The site on this Nudix hydrolase domain-containing protein from Actinomycetes posed a mixed chemical problem. A cluster of glutamates lay beside a loop of exposed hydrophobic side chains and backbone groups, with nonpolar strand residues and an acidic loop nearby. A helical minibinder of 78 residues had to accommodate both charged and oily surfaces.

Target sequence: MTDKHLVYCWIERDGQVLFLRRGPGVFLGGKWELPGGTVEPGEAHEAAAVREVAEETGLTVRLLGERSRTSWPDVDGRELTIHARIYTAEEQGRGEVVLNPAEHQEFTWIAPERVAGLDAAEHFRQQR

Starting binder: SAGTESDLRELLEALVRLFEVFPKMPARELRRQARRQIDKALFSRRARARFRARVEARRRRASPPMARFLSDVIELAQ

All structures and binding outcomes described here were computed, and none was measured.

The first candidate carried A14L in the binder's first helix, where Ala14 rested against target Val26. The predicted effect was strongly negative, and the starting design remained the baseline. The binder could no longer be placed reliably, which suggested that a space suited to a methyl group had no room for leucine.

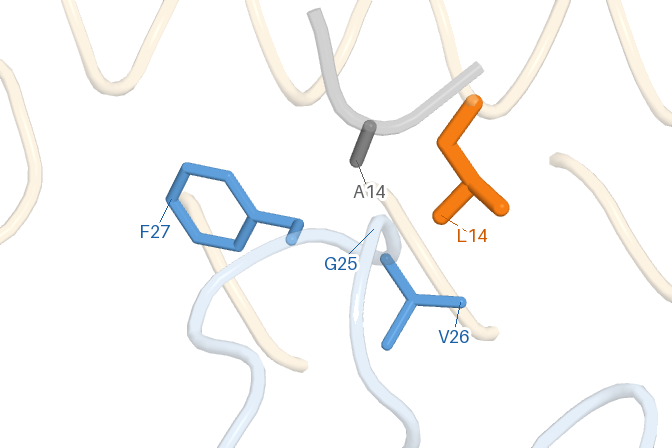
A14L is shown with target Gly25, Val26 and Phe27, with the old side chain in gray, the new one in orange and target residues in blue. Here and below, any dashes link polar atoms that lie close in one sampled model; only those that persist from model to model count as bonds in the text.

The next candidate combined G3S and V21R. Binder Gly3, in the opening loop, grazed target Val75, while Val21 in the first helix had no steady partner. The pair outperformed the start in silico and became the baseline. Ser3 still grazed Val75, and Arg21 just reached target Gly25. Binder Ser1 gained a hydrogen bond to target Asp74, and binder Arg17 moved its hydrogen bond from the backbone of target Pro24 to Gly25. Small adjustments along the helix may have helped, but neither replacement could be credited alone.

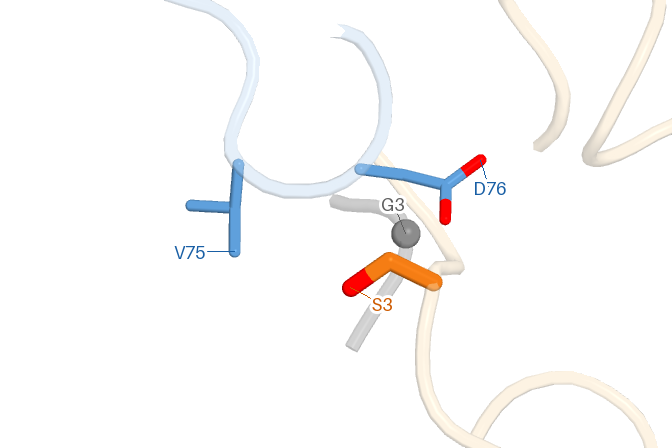
G3S is shown with target Val75 and Asp76.

E10Y and K40F were tried together. Binder Glu10, in the first helix, lay against target Phe27 and hydrogen-bonded to the Leu28 backbone. Binder Lys40, in the second helix, formed a salt bridge with target Glu56 while sitting near the like-charged Arg22. The combination was predicted to weaken binding greatly and was dropped. No dependable bound arrangement emerged. Lost polar contacts or crowding by either ring could have been responsible.

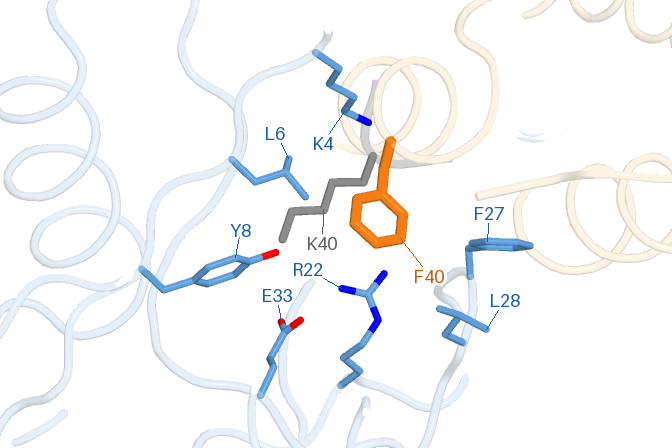
K40F is shown among target residues including Arg22, Phe27 and Glu33.

D39R reversed a charge in the second helix, where binder Asp39 had a backbone hydrogen bond with target Lys4. This candidate underperformed in silico and was not kept. Arg39 formed a salt bridge with target Glu40, while binder Arg17 shifted from target Gly25 back to Pro24. The new ion pair apparently did not repay the contacts given up.

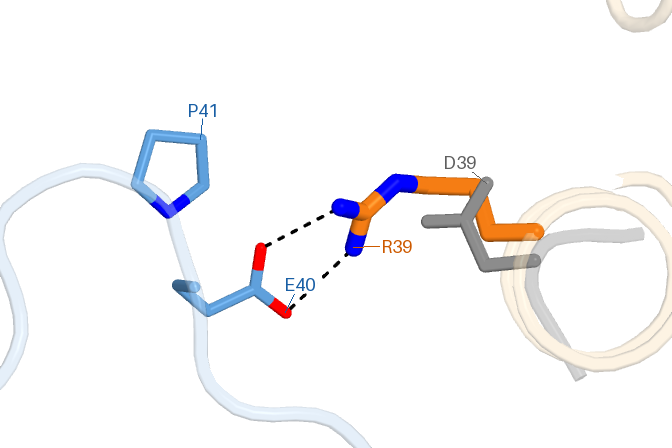
D39R is shown with target Glu40 and Pro41.

T4S removed a methyl group from binder Thr4, a loop residue with no lasting target contact in the baseline. Predicted binding was essentially unchanged, and threonine stayed. Ser4 was equally unengaged, which probably explained the indifference. A hydrogen bond between binder Glu29 and target Asn100 disappeared at no evident cost.

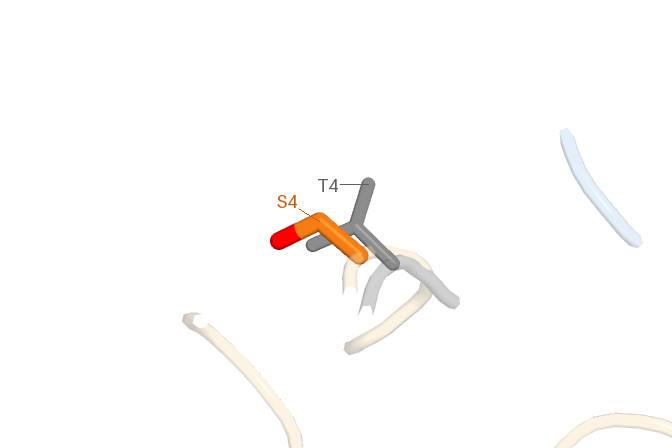
T4S is shown with no target residue close enough to draw.

Another candidate paired E10R with Q33S. Binder Glu10 contacted target Phe27 and the Leu28 backbone, while Gln33 in the binder's second helix lay against target Ala102 and Glu103, hydrogen-bonding to the latter. The predicted effect was large and negative, so the baseline stood. The complex could not be modelled with confidence. Both candidates lacking Glu10 had now fared badly, hinting that its backbone hydrogen bond mattered, although serine may also have been too short to stand in for Gln33.

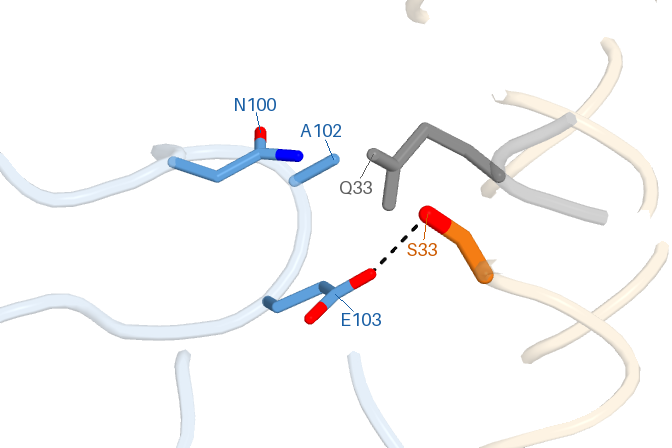
Q33S is shown with target Asn100, Ala102 and Glu103.

In the third helix, R46E replaced an arginine that only brushed target Asp76. It underperformed by a wide margin in silico and was discarded. Glu46 made a glancing contact with target Arg78, and binder Glu10 lost its hydrogen bond to target Leu28. A negative charge near target Asp76 and Glu79 was probably unfavorable, since electrostatic forces act even without close packing.

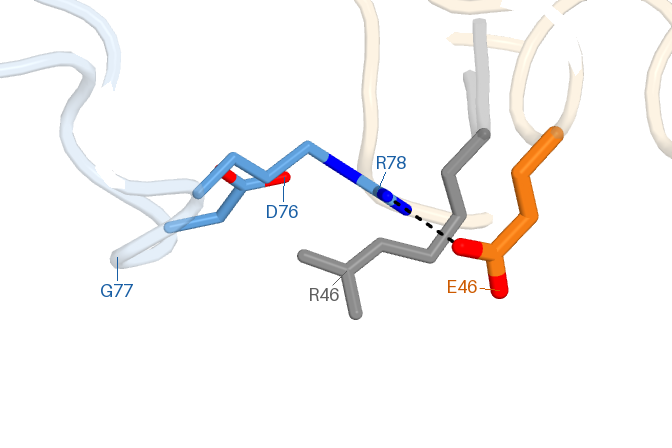
R46E is shown with target Asp76, Gly77 and Arg78.

D7A and E29N each removed a negative charge. Binder Asp7, in the first helix, leaned on target Phe27, and Glu29, in the second, hydrogen-bonded to target Asn100. Together they were predicted to weaken binding sharply, and neither was retained. Ala7 still met Phe27, but Asn29 had no steady partner, and the hydrogen bonds from binder Ser1 and Glu10 were lost. Because the Asn100 bond had vanished harmlessly with T4S, the wider disturbance seemed the likelier cause, though it could not be assigned to either replacement.

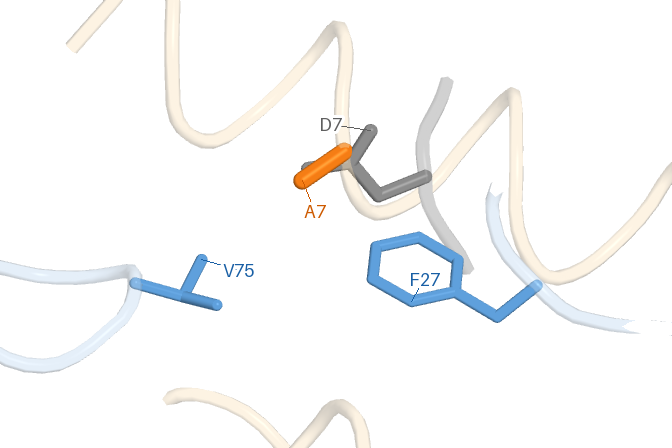
D7A is shown with target Phe27 and Val75.

F43L altered the loop between the second and third helices, where binder Phe43 sat against target Lys4, Asp74, Leu80 and Ile82. The replacement was predicted to strengthen binding greatly and joined the baseline. Leu43 only skimmed Lys4 and Leu80. Elsewhere, binder Ala14 gained contact with target Phe27, binder Arg21 hydrogen-bonded to the target Pro24 backbone, and binder Lys40 settled against target Arg22, although binder Ala2, Asp7 and Gln33 gave up some interactions. The smaller side chain may have let the helices seat better.

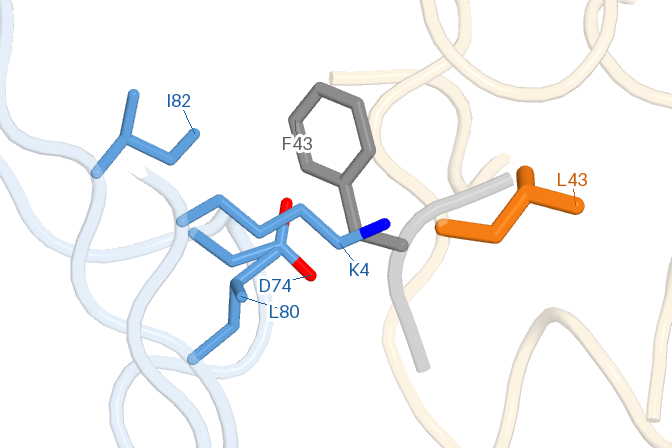
F43L is shown with target Lys4, Asp74, Leu80 and Ile82.

Q37V and A41G both fell in the second helix. Binder Gln37 touched target Val26 and hydrogen-bonded to the Phe27 backbone, and binder Ala41 also lay against Phe27. The candidate severely underperformed the new baseline in silico and was set aside. Its position on the target was uncertain. Valine's side chain cannot form that hydrogen bond, glycine offers no methyl group for packing, and both favor helices less, so several causes were plausible.

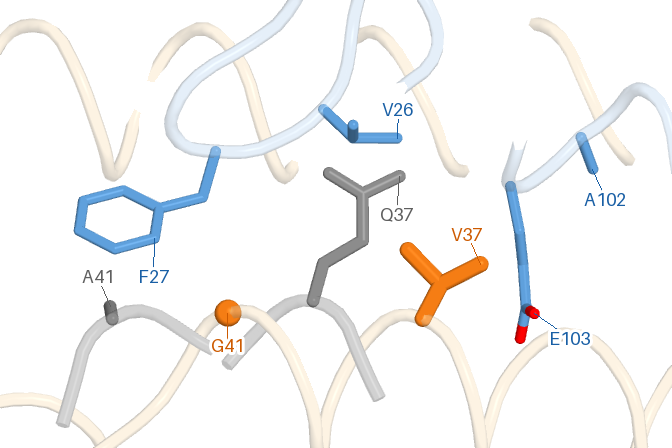
Q37V and A41G are shown with target Val26, Phe27, Ala102 and Glu103.

R32A and R45T removed two binder arginines. Arg32, in the second helix, formed a salt bridge with target Glu55, and Arg45, in the third, had a backbone hydrogen bond with target Glu79. The predicted effect was strongly negative, and both arginines stayed. Neither new residue held a steady contact, and the binder shifted on the target. Less positive charge facing acidic surfaces was a likely reason, with each replacement's share unresolved.

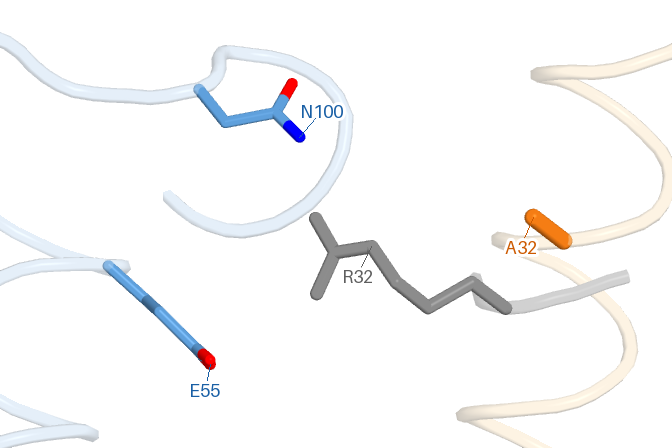
R32A is shown with target Glu55 and Asn100.

R21H revisited binder Arg21, which by then hydrogen-bonded to the backbone of target Pro24. Histidine was predicted to weaken binding and was not adopted. Like the original valine, it made no lasting contact, suggesting that this position needed the reach of a long hydrogen-bond donor.

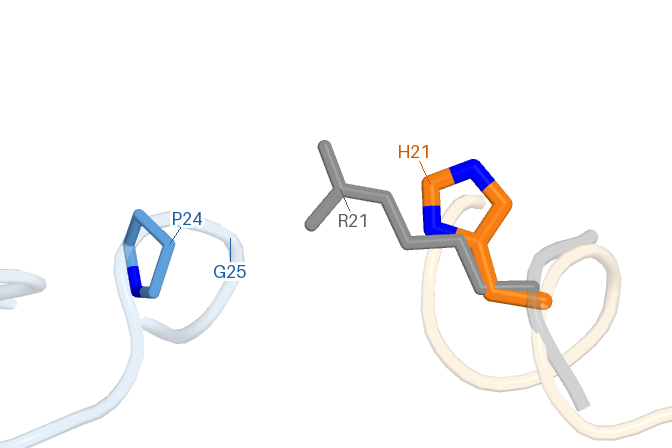
R21H is shown with target Pro24 and Gly25.

D7E lengthened binder Asp7, which in this baseline only grazed target Phe27. The candidate performed about equally in silico, so aspartate remained. Glu7 kept the same faint contact, and binder Arg45 lost its backbone hydrogen bond with target Glu79. This peripheral position seemed to accept either acid.

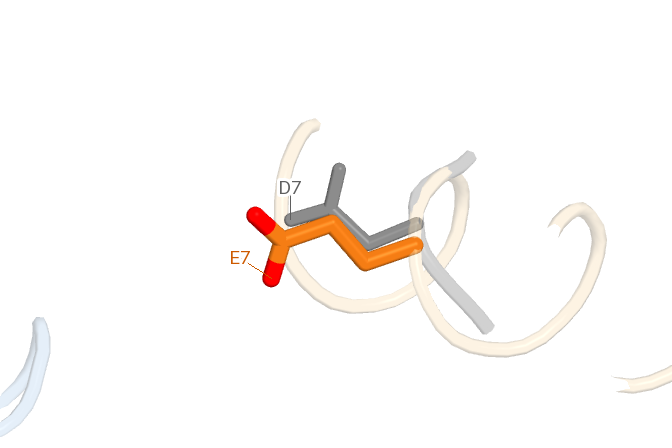
D7E is shown without target residues, as none was near enough to draw.

L42F enlarged binder Leu42, a loop residue nestled against target Lys4, Leu6 and Ile82. The predicted effect was negative, and leucine was retained. Phe42 kept Leu6 and Ile82 but lost Lys4, which formed a salt bridge with binder Asp39. The flat ring probably fitted this strand surface less well than a branched aliphatic chain.

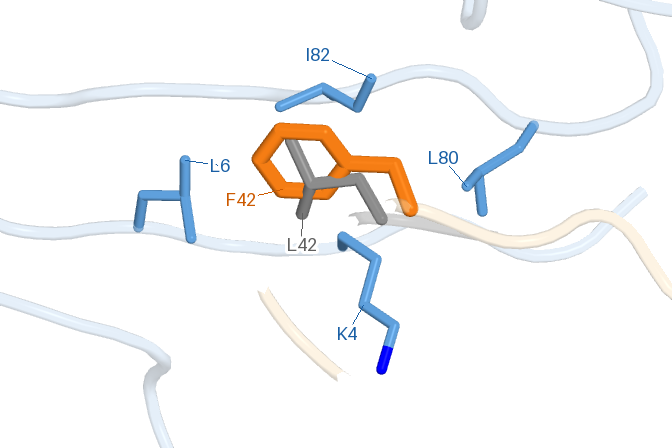
L42F is shown with target Lys4, Leu6, Leu80 and Ile82.

R36E reversed the charge of binder Arg36 in the second helix, which lay near target Arg51 and formed salt bridges with Glu52, Glu55, Glu56 and Glu103. It was predicted to weaken binding drastically and was rejected. No reliable placement was found, most likely because the glutamate cluster repelled the added carboxylate.

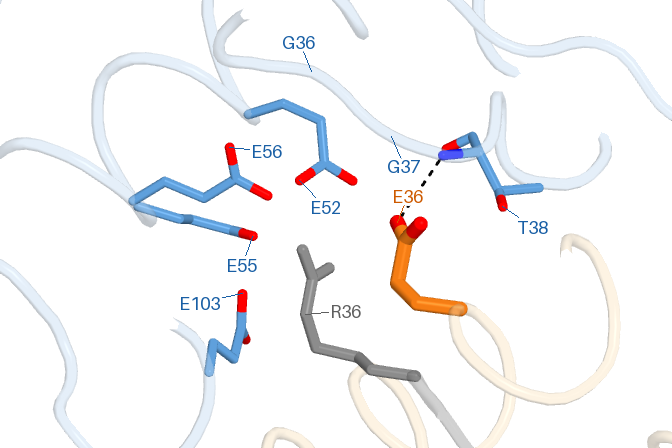
R36E is shown among target residues including Glu52, Glu55, Glu56 and Glu103.

S1N changed the binder's amino terminus, where Ser1 lightly touched target Asp74, Val75 and Ile82. The predicted effect was neutral, leaving the baseline in place. Asn1 rested against Asp74 and hydrogen-bonded to the Val75 backbone. Contacts made by a probably mobile chain end may have been worth little.

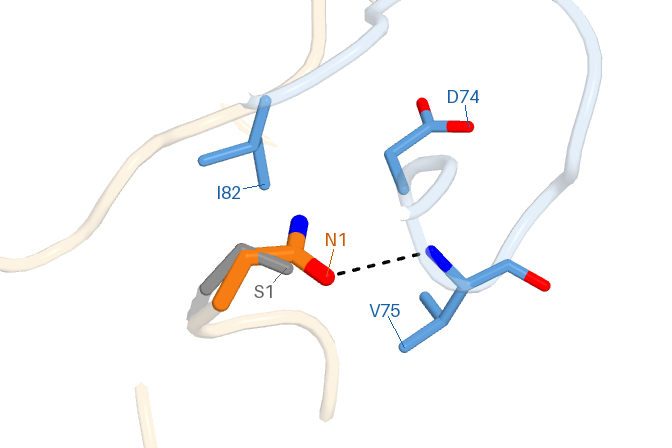
S1N is shown with target Asp74, Val75 and Ile82.

The best design overall carried G3S, V21R and F43L. It far outperformed the start in silico, and its interface was predicted with confidence.

Final binder: SASTESDLRELLEALVRLFERFPKMPARELRRQARRQIDKALLSRRARARFRARVEARRRRASPPMARFLSDVIELAQ

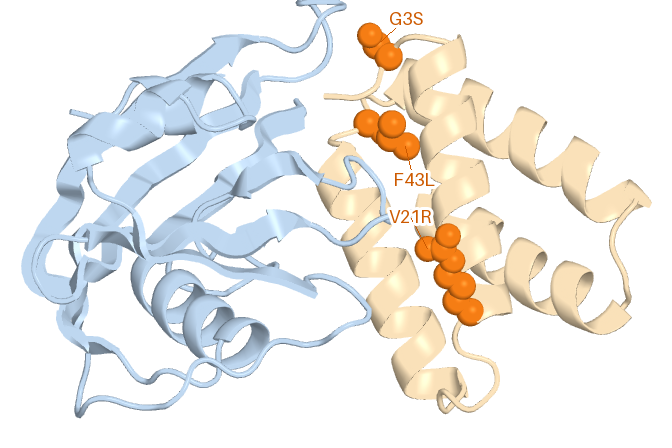
The whole final complex is shown with the target in pale blue, the binder in pale orange and the side chains that differ from the start as orange spheres.

The predictions favored a binder that met the target's acidic surfaces with positive charge. Binder Arg36 at the glutamate cluster was the clearest case, along with Arg46, which in the final model formed salt bridges with target Asp76 and Glu79. Glutamate at either position was heavily penalized. Binder Arg32 and Arg45 had support only as a pair.

Along the target loop from Pro24 to Leu28, the predictions favored a small side chain at binder position 14 and a long donor such as arginine at 21. Binder Glu10 and Gln37 hydrogen-bonded to that loop's backbone, while Leu11, Lys40 and Ala41 lay against target Phe27, though none of these was tested alone. Near the target's strands, leucine was preferred to phenylalanine at binder positions 42 and 43. Conservative replacements at 1, 4 and 7 made little difference. The changes to avoid, by these predictions, were added bulk at close contacts, acids facing acids, and loss of the side chains that reached the target's backbone.